A helical minibinder against a mismatch-specific DNA glycosylase

A protein surface that mixes nonpolar side chains, charged groups and exposed backbone poses a problem of exchange: a partner must make up for the water it displaces from each polar group while also matching the surface in shape. The G:T/U mismatch-specific DNA glycosylase from Nitrospirota presented such a site, formed mostly of helices and loops, to a 63-residue minibinder.

Target sequence: MPEQPPLPDHLRPELSIVFVGINPGLRSAALGHHYAGPSNRFWKLIYDANLVPEPLSYRDDGRLPEWGLGLTNLVSRSTASMESLTPQDYTAGRLVLMRKLLRYRPRVVALLGMTLYPILFPLEPKQTGRKPGLQPATLYDSNIVLLPNPSGRNASYPYHSMLEAFRTLTPWAKSGLKSPP

Starting binder sequence: NPMTREELKILYAALFRKLVSLQGQLDAAEKDLTEENKKEIKRLGKEHWKTIDERFAVRRKLN

All structures and binding outcomes here were computed, and none was measured. Each variant was made from the running best and compared with it, beginning with the starting design.

The first mutation was R59Q, in the binder's second helix. Arg59 had no assignable partners, because the starting design could not be placed reliably on the target. The predicted grip tightened greatly, and R59Q was carried forward. Gln59 lay against target Ala137 and hydrogen-bonded to Thr138, including its backbone. A neutral amide, able both to donate and to accept hydrogen bonds, probably suited this loop better than a long, charged side chain.

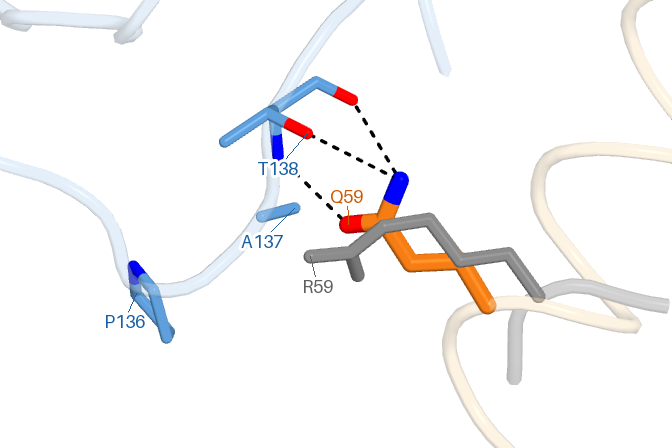
R59Q is shown near target Pro136, Ala137 and Thr138, with the old side chain gray, the new one orange and target residues blue. The close-ups each come from a single predicted structure, whose polar contacts are dashed; the description keeps to bonds found in a majority of the models.

Q59F exchanged that glutamine, with its bonds to target Thr138, for an aromatic ring. With this mutation, predicted affinity fell sharply, and Gln59 stayed. No dependable bound arrangement emerged. Phenylalanine's side chain cannot make those hydrogen bonds, which supported the view that they helped locate the binder.

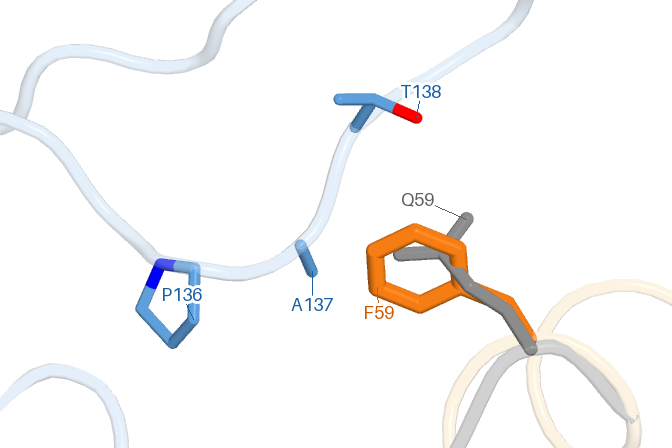
Q59F is overlaid on the earlier pose, beside target Pro136, Ala137 and Thr138.

R60A shortened the neighboring arginine, which rested on target Glu124 and Pro125 and formed a salt bridge with the glutamate. Compared with the running best, it produced looser predicted binding. Ala60 hardly reached Glu124, and binder Phe56 changed partners. The lost charge pair was the likely cost.

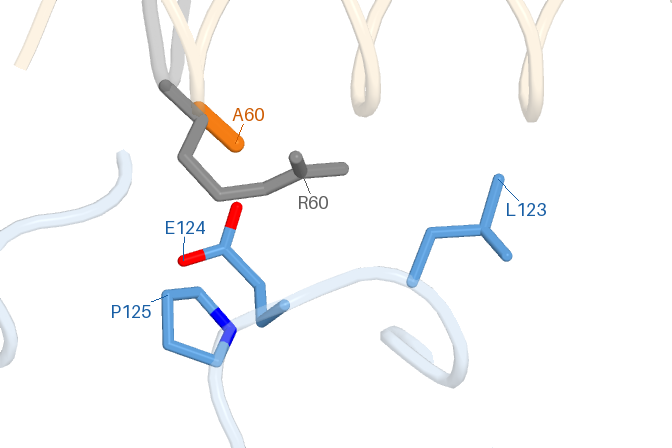
R60A is shown with target Leu123, Glu124 and Pro125.

H48F replaced a second-helix histidine that touched target Leu95. Modelled binding improved greatly over the running best, and the mutation was kept. Phe48 contacted target Leu95, Met98, Arg99 and Leu102, while binder Gln23 gained a hydrogen bond to Arg99. The larger, nonpolar ring apparently covered this oily helical face more fully than histidine had.

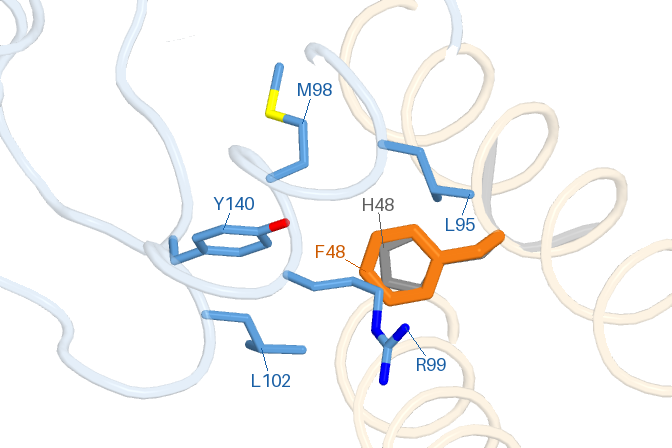
H48F is shown among target Leu95, Met98, Arg99, Leu102 and Tyr140.

In the binder's first helix, Leu26 leaned on target Arg99. Introducing L26D decreased predicted affinity. Asp26 formed a salt bridge with Arg99, but binder Asp27 and Glu30 lost theirs, and Gln23 lost a hydrogen bond to the same arginine. The added acid seemed to compete for a partner that was already well supplied.

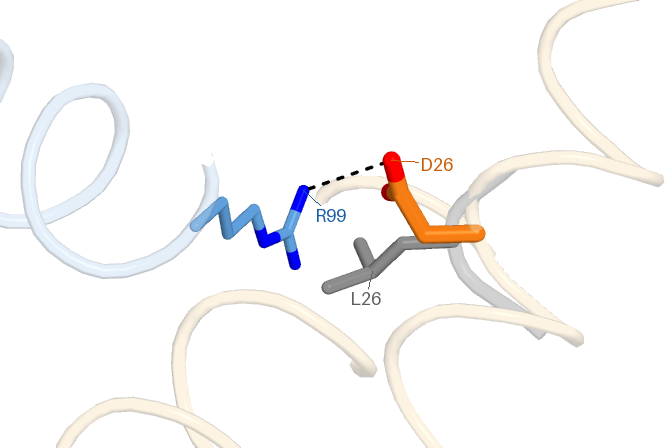
L26D is shown beside target Arg99.

The binder was next altered by Q59H and R60F together, replacing the residues that bonded to target Thr138 and Glu124. Its computed grip loosened greatly. His59 touched target Ala137 and Phe60 lay on Glu124 and Pro125, but the hydrogen bonds and salt bridge were gone. Contact alone was apparently a poor substitute for polar pairing, although the two mutations' shares could not be separated.

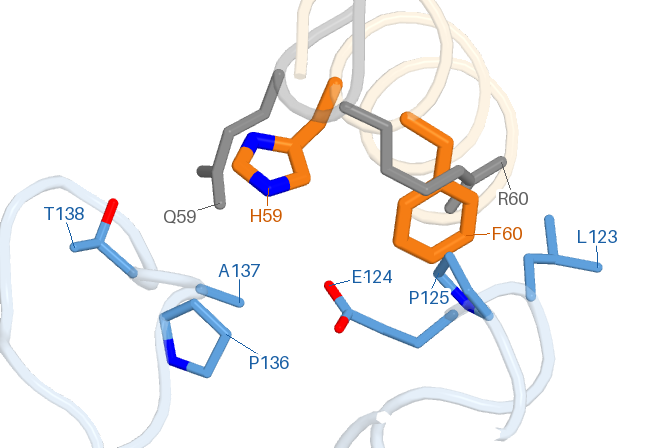
Q59H and R60F are shown with target Leu123 to Pro125 and Pro136 to Thr138.

D27L removed a first-helix carboxylate that bridged target Arg99 and Arg103. When the binder carried it, expected affinity dropped steeply. The variant could not be positioned with confidence, plausibly because leucine offered nothing to balance two neighboring positive charges.

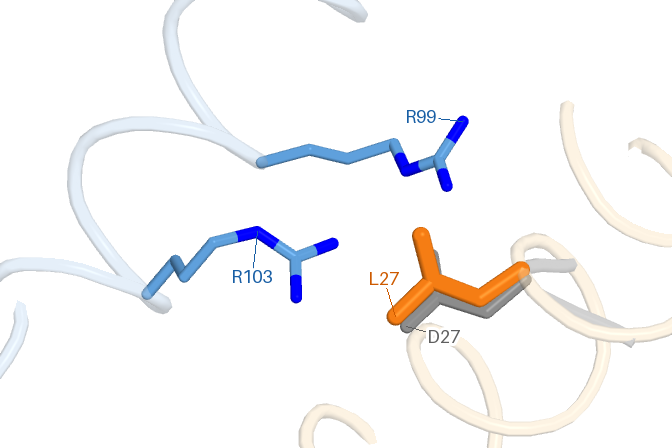
D27L is overlaid on the earlier pose, beside target Arg99 and Arg103.

One helical turn along, E30W replaced the other acid paired with target Arg99. It produced far looser predicted binding than the running best, and the binder's placement again became uncertain. The lost charge, the bulk of the indole or both could have been responsible.

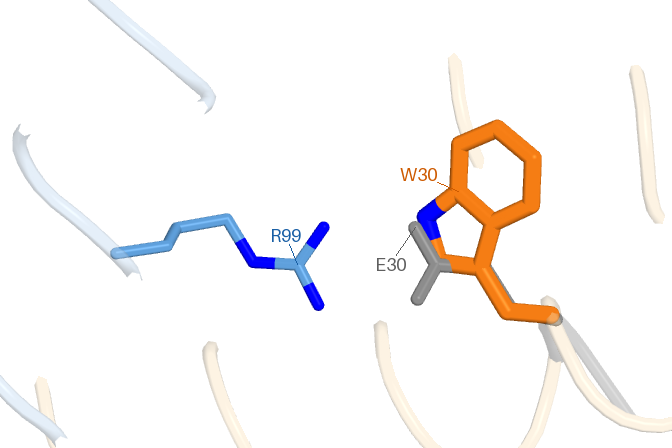
E30W is overlaid on the earlier pose, near target Arg99.

Y12L changed a first-helix tyrosine that only grazed target Thr138. Computed binding deteriorated relative to the running best. Leu12 made no persistent contact with the target, and so small a change in contacts did not explain the result.

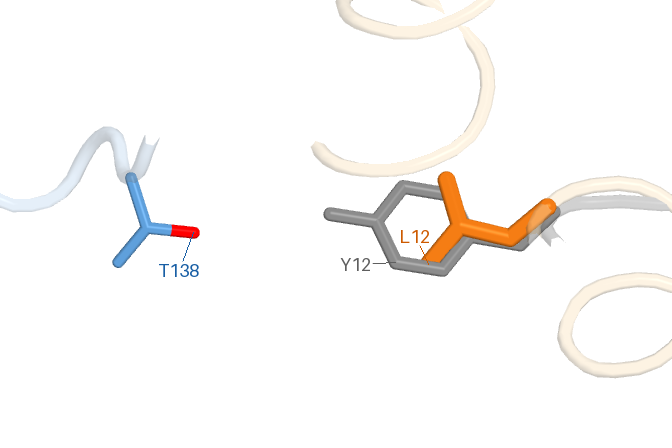
Y12L is shown with target Thr138.

W49M and I52F came together in the second helix, where Trp49 had touched target Thr91 and Arg94, and Ile52 had touched Met98 and Tyr140. Introducing the pair increased predicted affinity, and both were carried forward. Met49 lay along target Arg94, Leu95 and Met98, while Phe52 kept the isoleucine's partners and added Phe121 and Leu139. A flexible chain beside a larger ring may have fitted this largely nonpolar patch more closely, but neither mutation was tested alone.

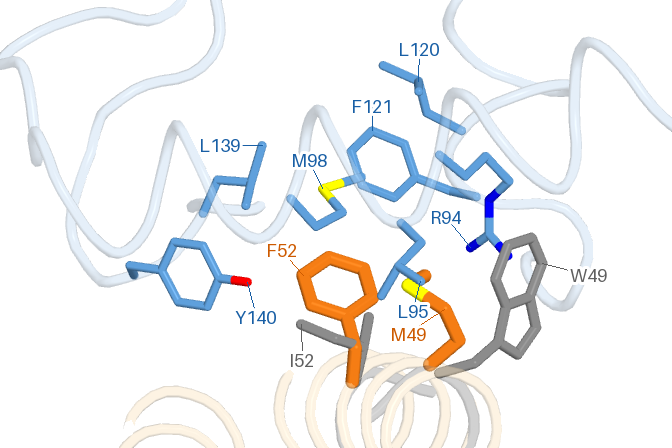
W49M and I52F are shown among target Arg94, Leu95, Met98, Phe121, Leu139 and Tyr140.

L26G removed the leucine side chain resting on target Arg99. The modelled grip stayed about as it was, and Leu26 was retained. Gly26 scarcely met the arginine. The leucine's contact therefore seemed dispensable, suggesting that L26D had suffered from the aspartate it added.

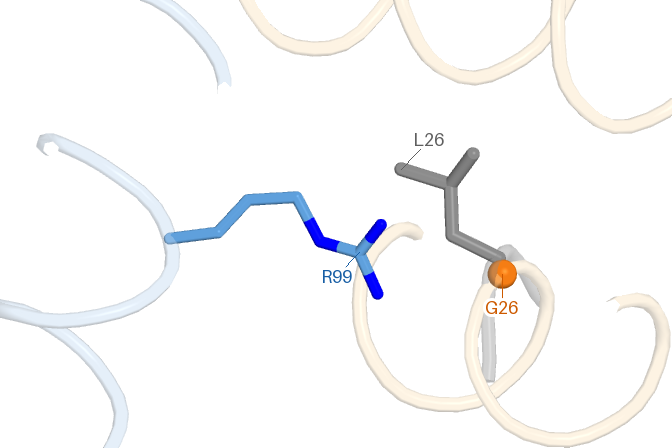
L26G is shown next to target Arg99.

M49W and R55P restored tryptophan where methionine touched target Arg94, Leu95 and Met98, and replaced an arginine that brushed target Tyr140. With both present, predicted affinity fell sharply. The binder shifted on the target, Trp49 kept only Leu95, and Pro55 had no lasting partner. Proline lacks the backbone hydrogen-bond donor that a helix uses and may have distorted the second helix, though tryptophan could also have fitted poorly beside binder Phe52.

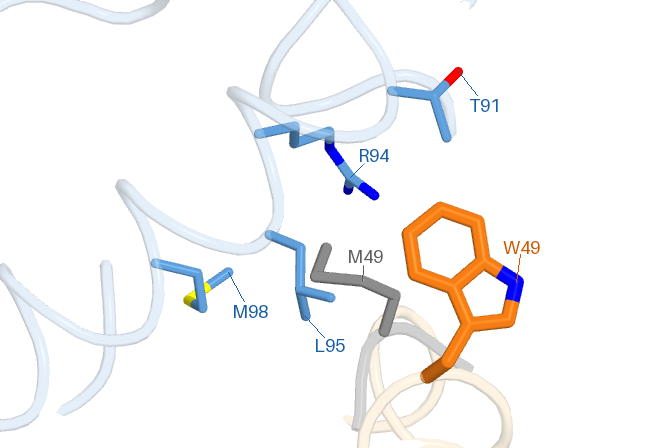
M49W is shown with target Thr91, Arg94, Leu95 and Met98.

Q23L replaced a first-helix glutamine that hydrogen-bonded to target Arg99, backbone included, and touched Leu102. Compared with the running best, it produced roughly equivalent predicted binding and was not adopted. Leu23 lay against target Arg99, Leu102 and Arg103, and binder Val20 reached Leu102. The added nonpolar contact may have offset the lost hydrogen bonds.

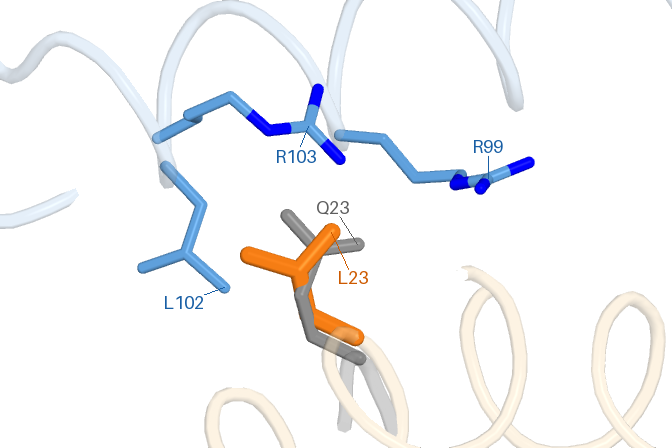
Q23L is shown beside target Arg99, Leu102 and Arg103.

D53S removed a second-helix acid that paired with target Arg94 and touched Leu123. Computed binding held about steady, and the running best stood. Ser53 had no salt bridge and only skimmed Leu123. This charge pair perhaps gained little more than it cost in displaced water.

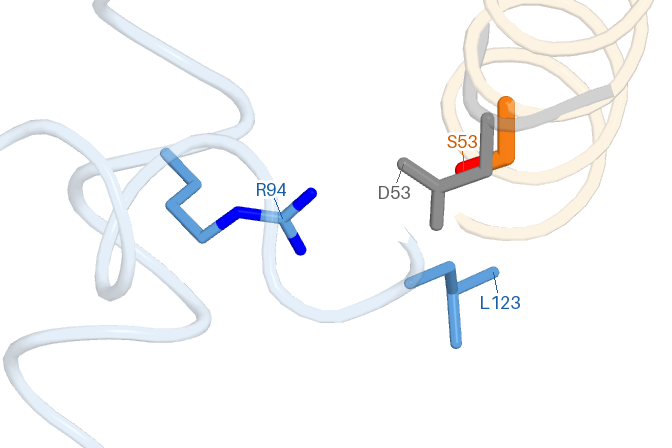
D53S is shown with target Arg94 and Leu123.

F16I and R55V changed a residue in each helix. Phe16 had contacted target Leu102, Arg105 and Tyr140, the last of which Arg55 barely reached. Introducing both left expected affinity essentially unchanged, and neither was kept. Ile16 retained only Tyr140 and Val55 had no stable contact. Binder Leu19 and Val20 now met Tyr140 and Leu102, respectively, possibly compensating for the missing ring.

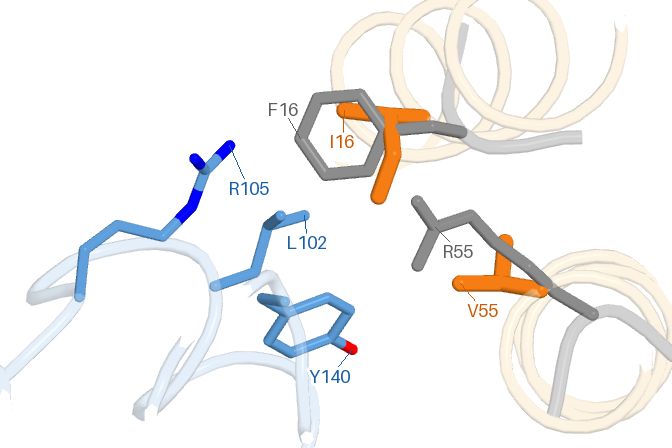
F16I and R55V are shown with target Leu102, Arg105 and Tyr140.

Q23Y and F48L altered the glutamine bonded to target Arg99 and the ring spanning target Leu95, Met98, Arg99 and Leu102. The predicted grip loosened greatly. Tyr23 lay on Arg99, Leu102 and Arg103, Leu48 reached only Leu95, and binder Asp27 lost its bridge to Arg103. Leucine's limited reach recalled that of His48 and suggested one cause, but the bulky tyrosine might also have disturbed the charge pairs.

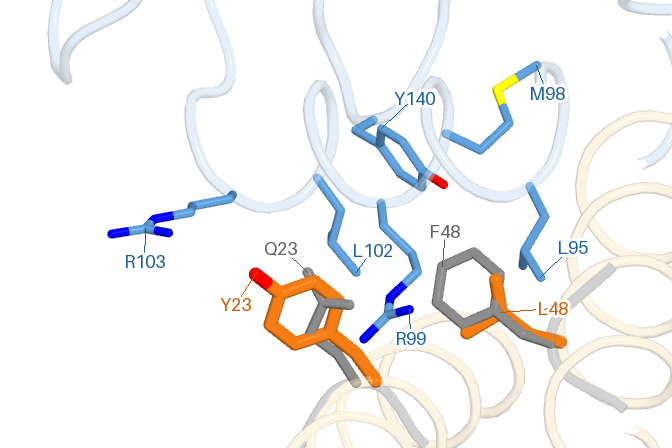
Q23Y and F48L are shown among target Leu95, Met98, Arg99, Leu102 and Arg103.

The best design overall carried H48F, W49M, I52F and R59Q. It had a confidently modelled interface and was predicted to bind far better than the starting design.

Final binder sequence: NPMTREELKILYAALFRKLVSLQGQLDAAEKDLTEENKKEIKRLGKEFMKTFDERFAVQRKLN

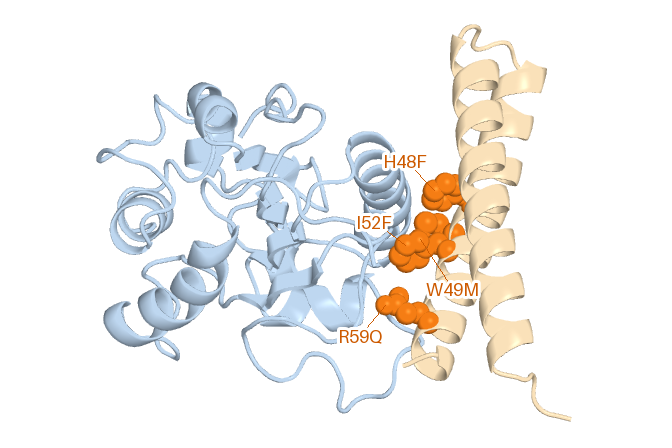
The final complex is shown with the target pale blue, the binder pale orange and the side chains that differ from the start as orange spheres.

The predictions favored a nonpolar center flanked by specific polar partners. At the center, binder Phe48 covered the target helix from Leu95 to Leu102, and Met49 and Phe52, favored as a pair, extended the contact toward target Phe121 and Leu139. Binder Phe56 lay alongside but was never varied. On one flank, the preferred residues were glutamine at 59, for hydrogen bonds to target Thr138, and arginine at 60, opposite target Glu124. On the other, acids at 27 and 30 shared target Arg99, with Asp27 also reaching Arg103. Tyrosine was preferred to leucine at 12, for no evident reason.

Binder positions 16, 23, 26, 53 and 55 accepted certain substitutions with little predicted effect. The predictions argued against adding a competing acid at 26, replacing the polar partners at 27, 30, 59 or 60 with nonpolar side chains and, less certainly because each came with a second mutation, placing leucine at 48 or proline within the second helix.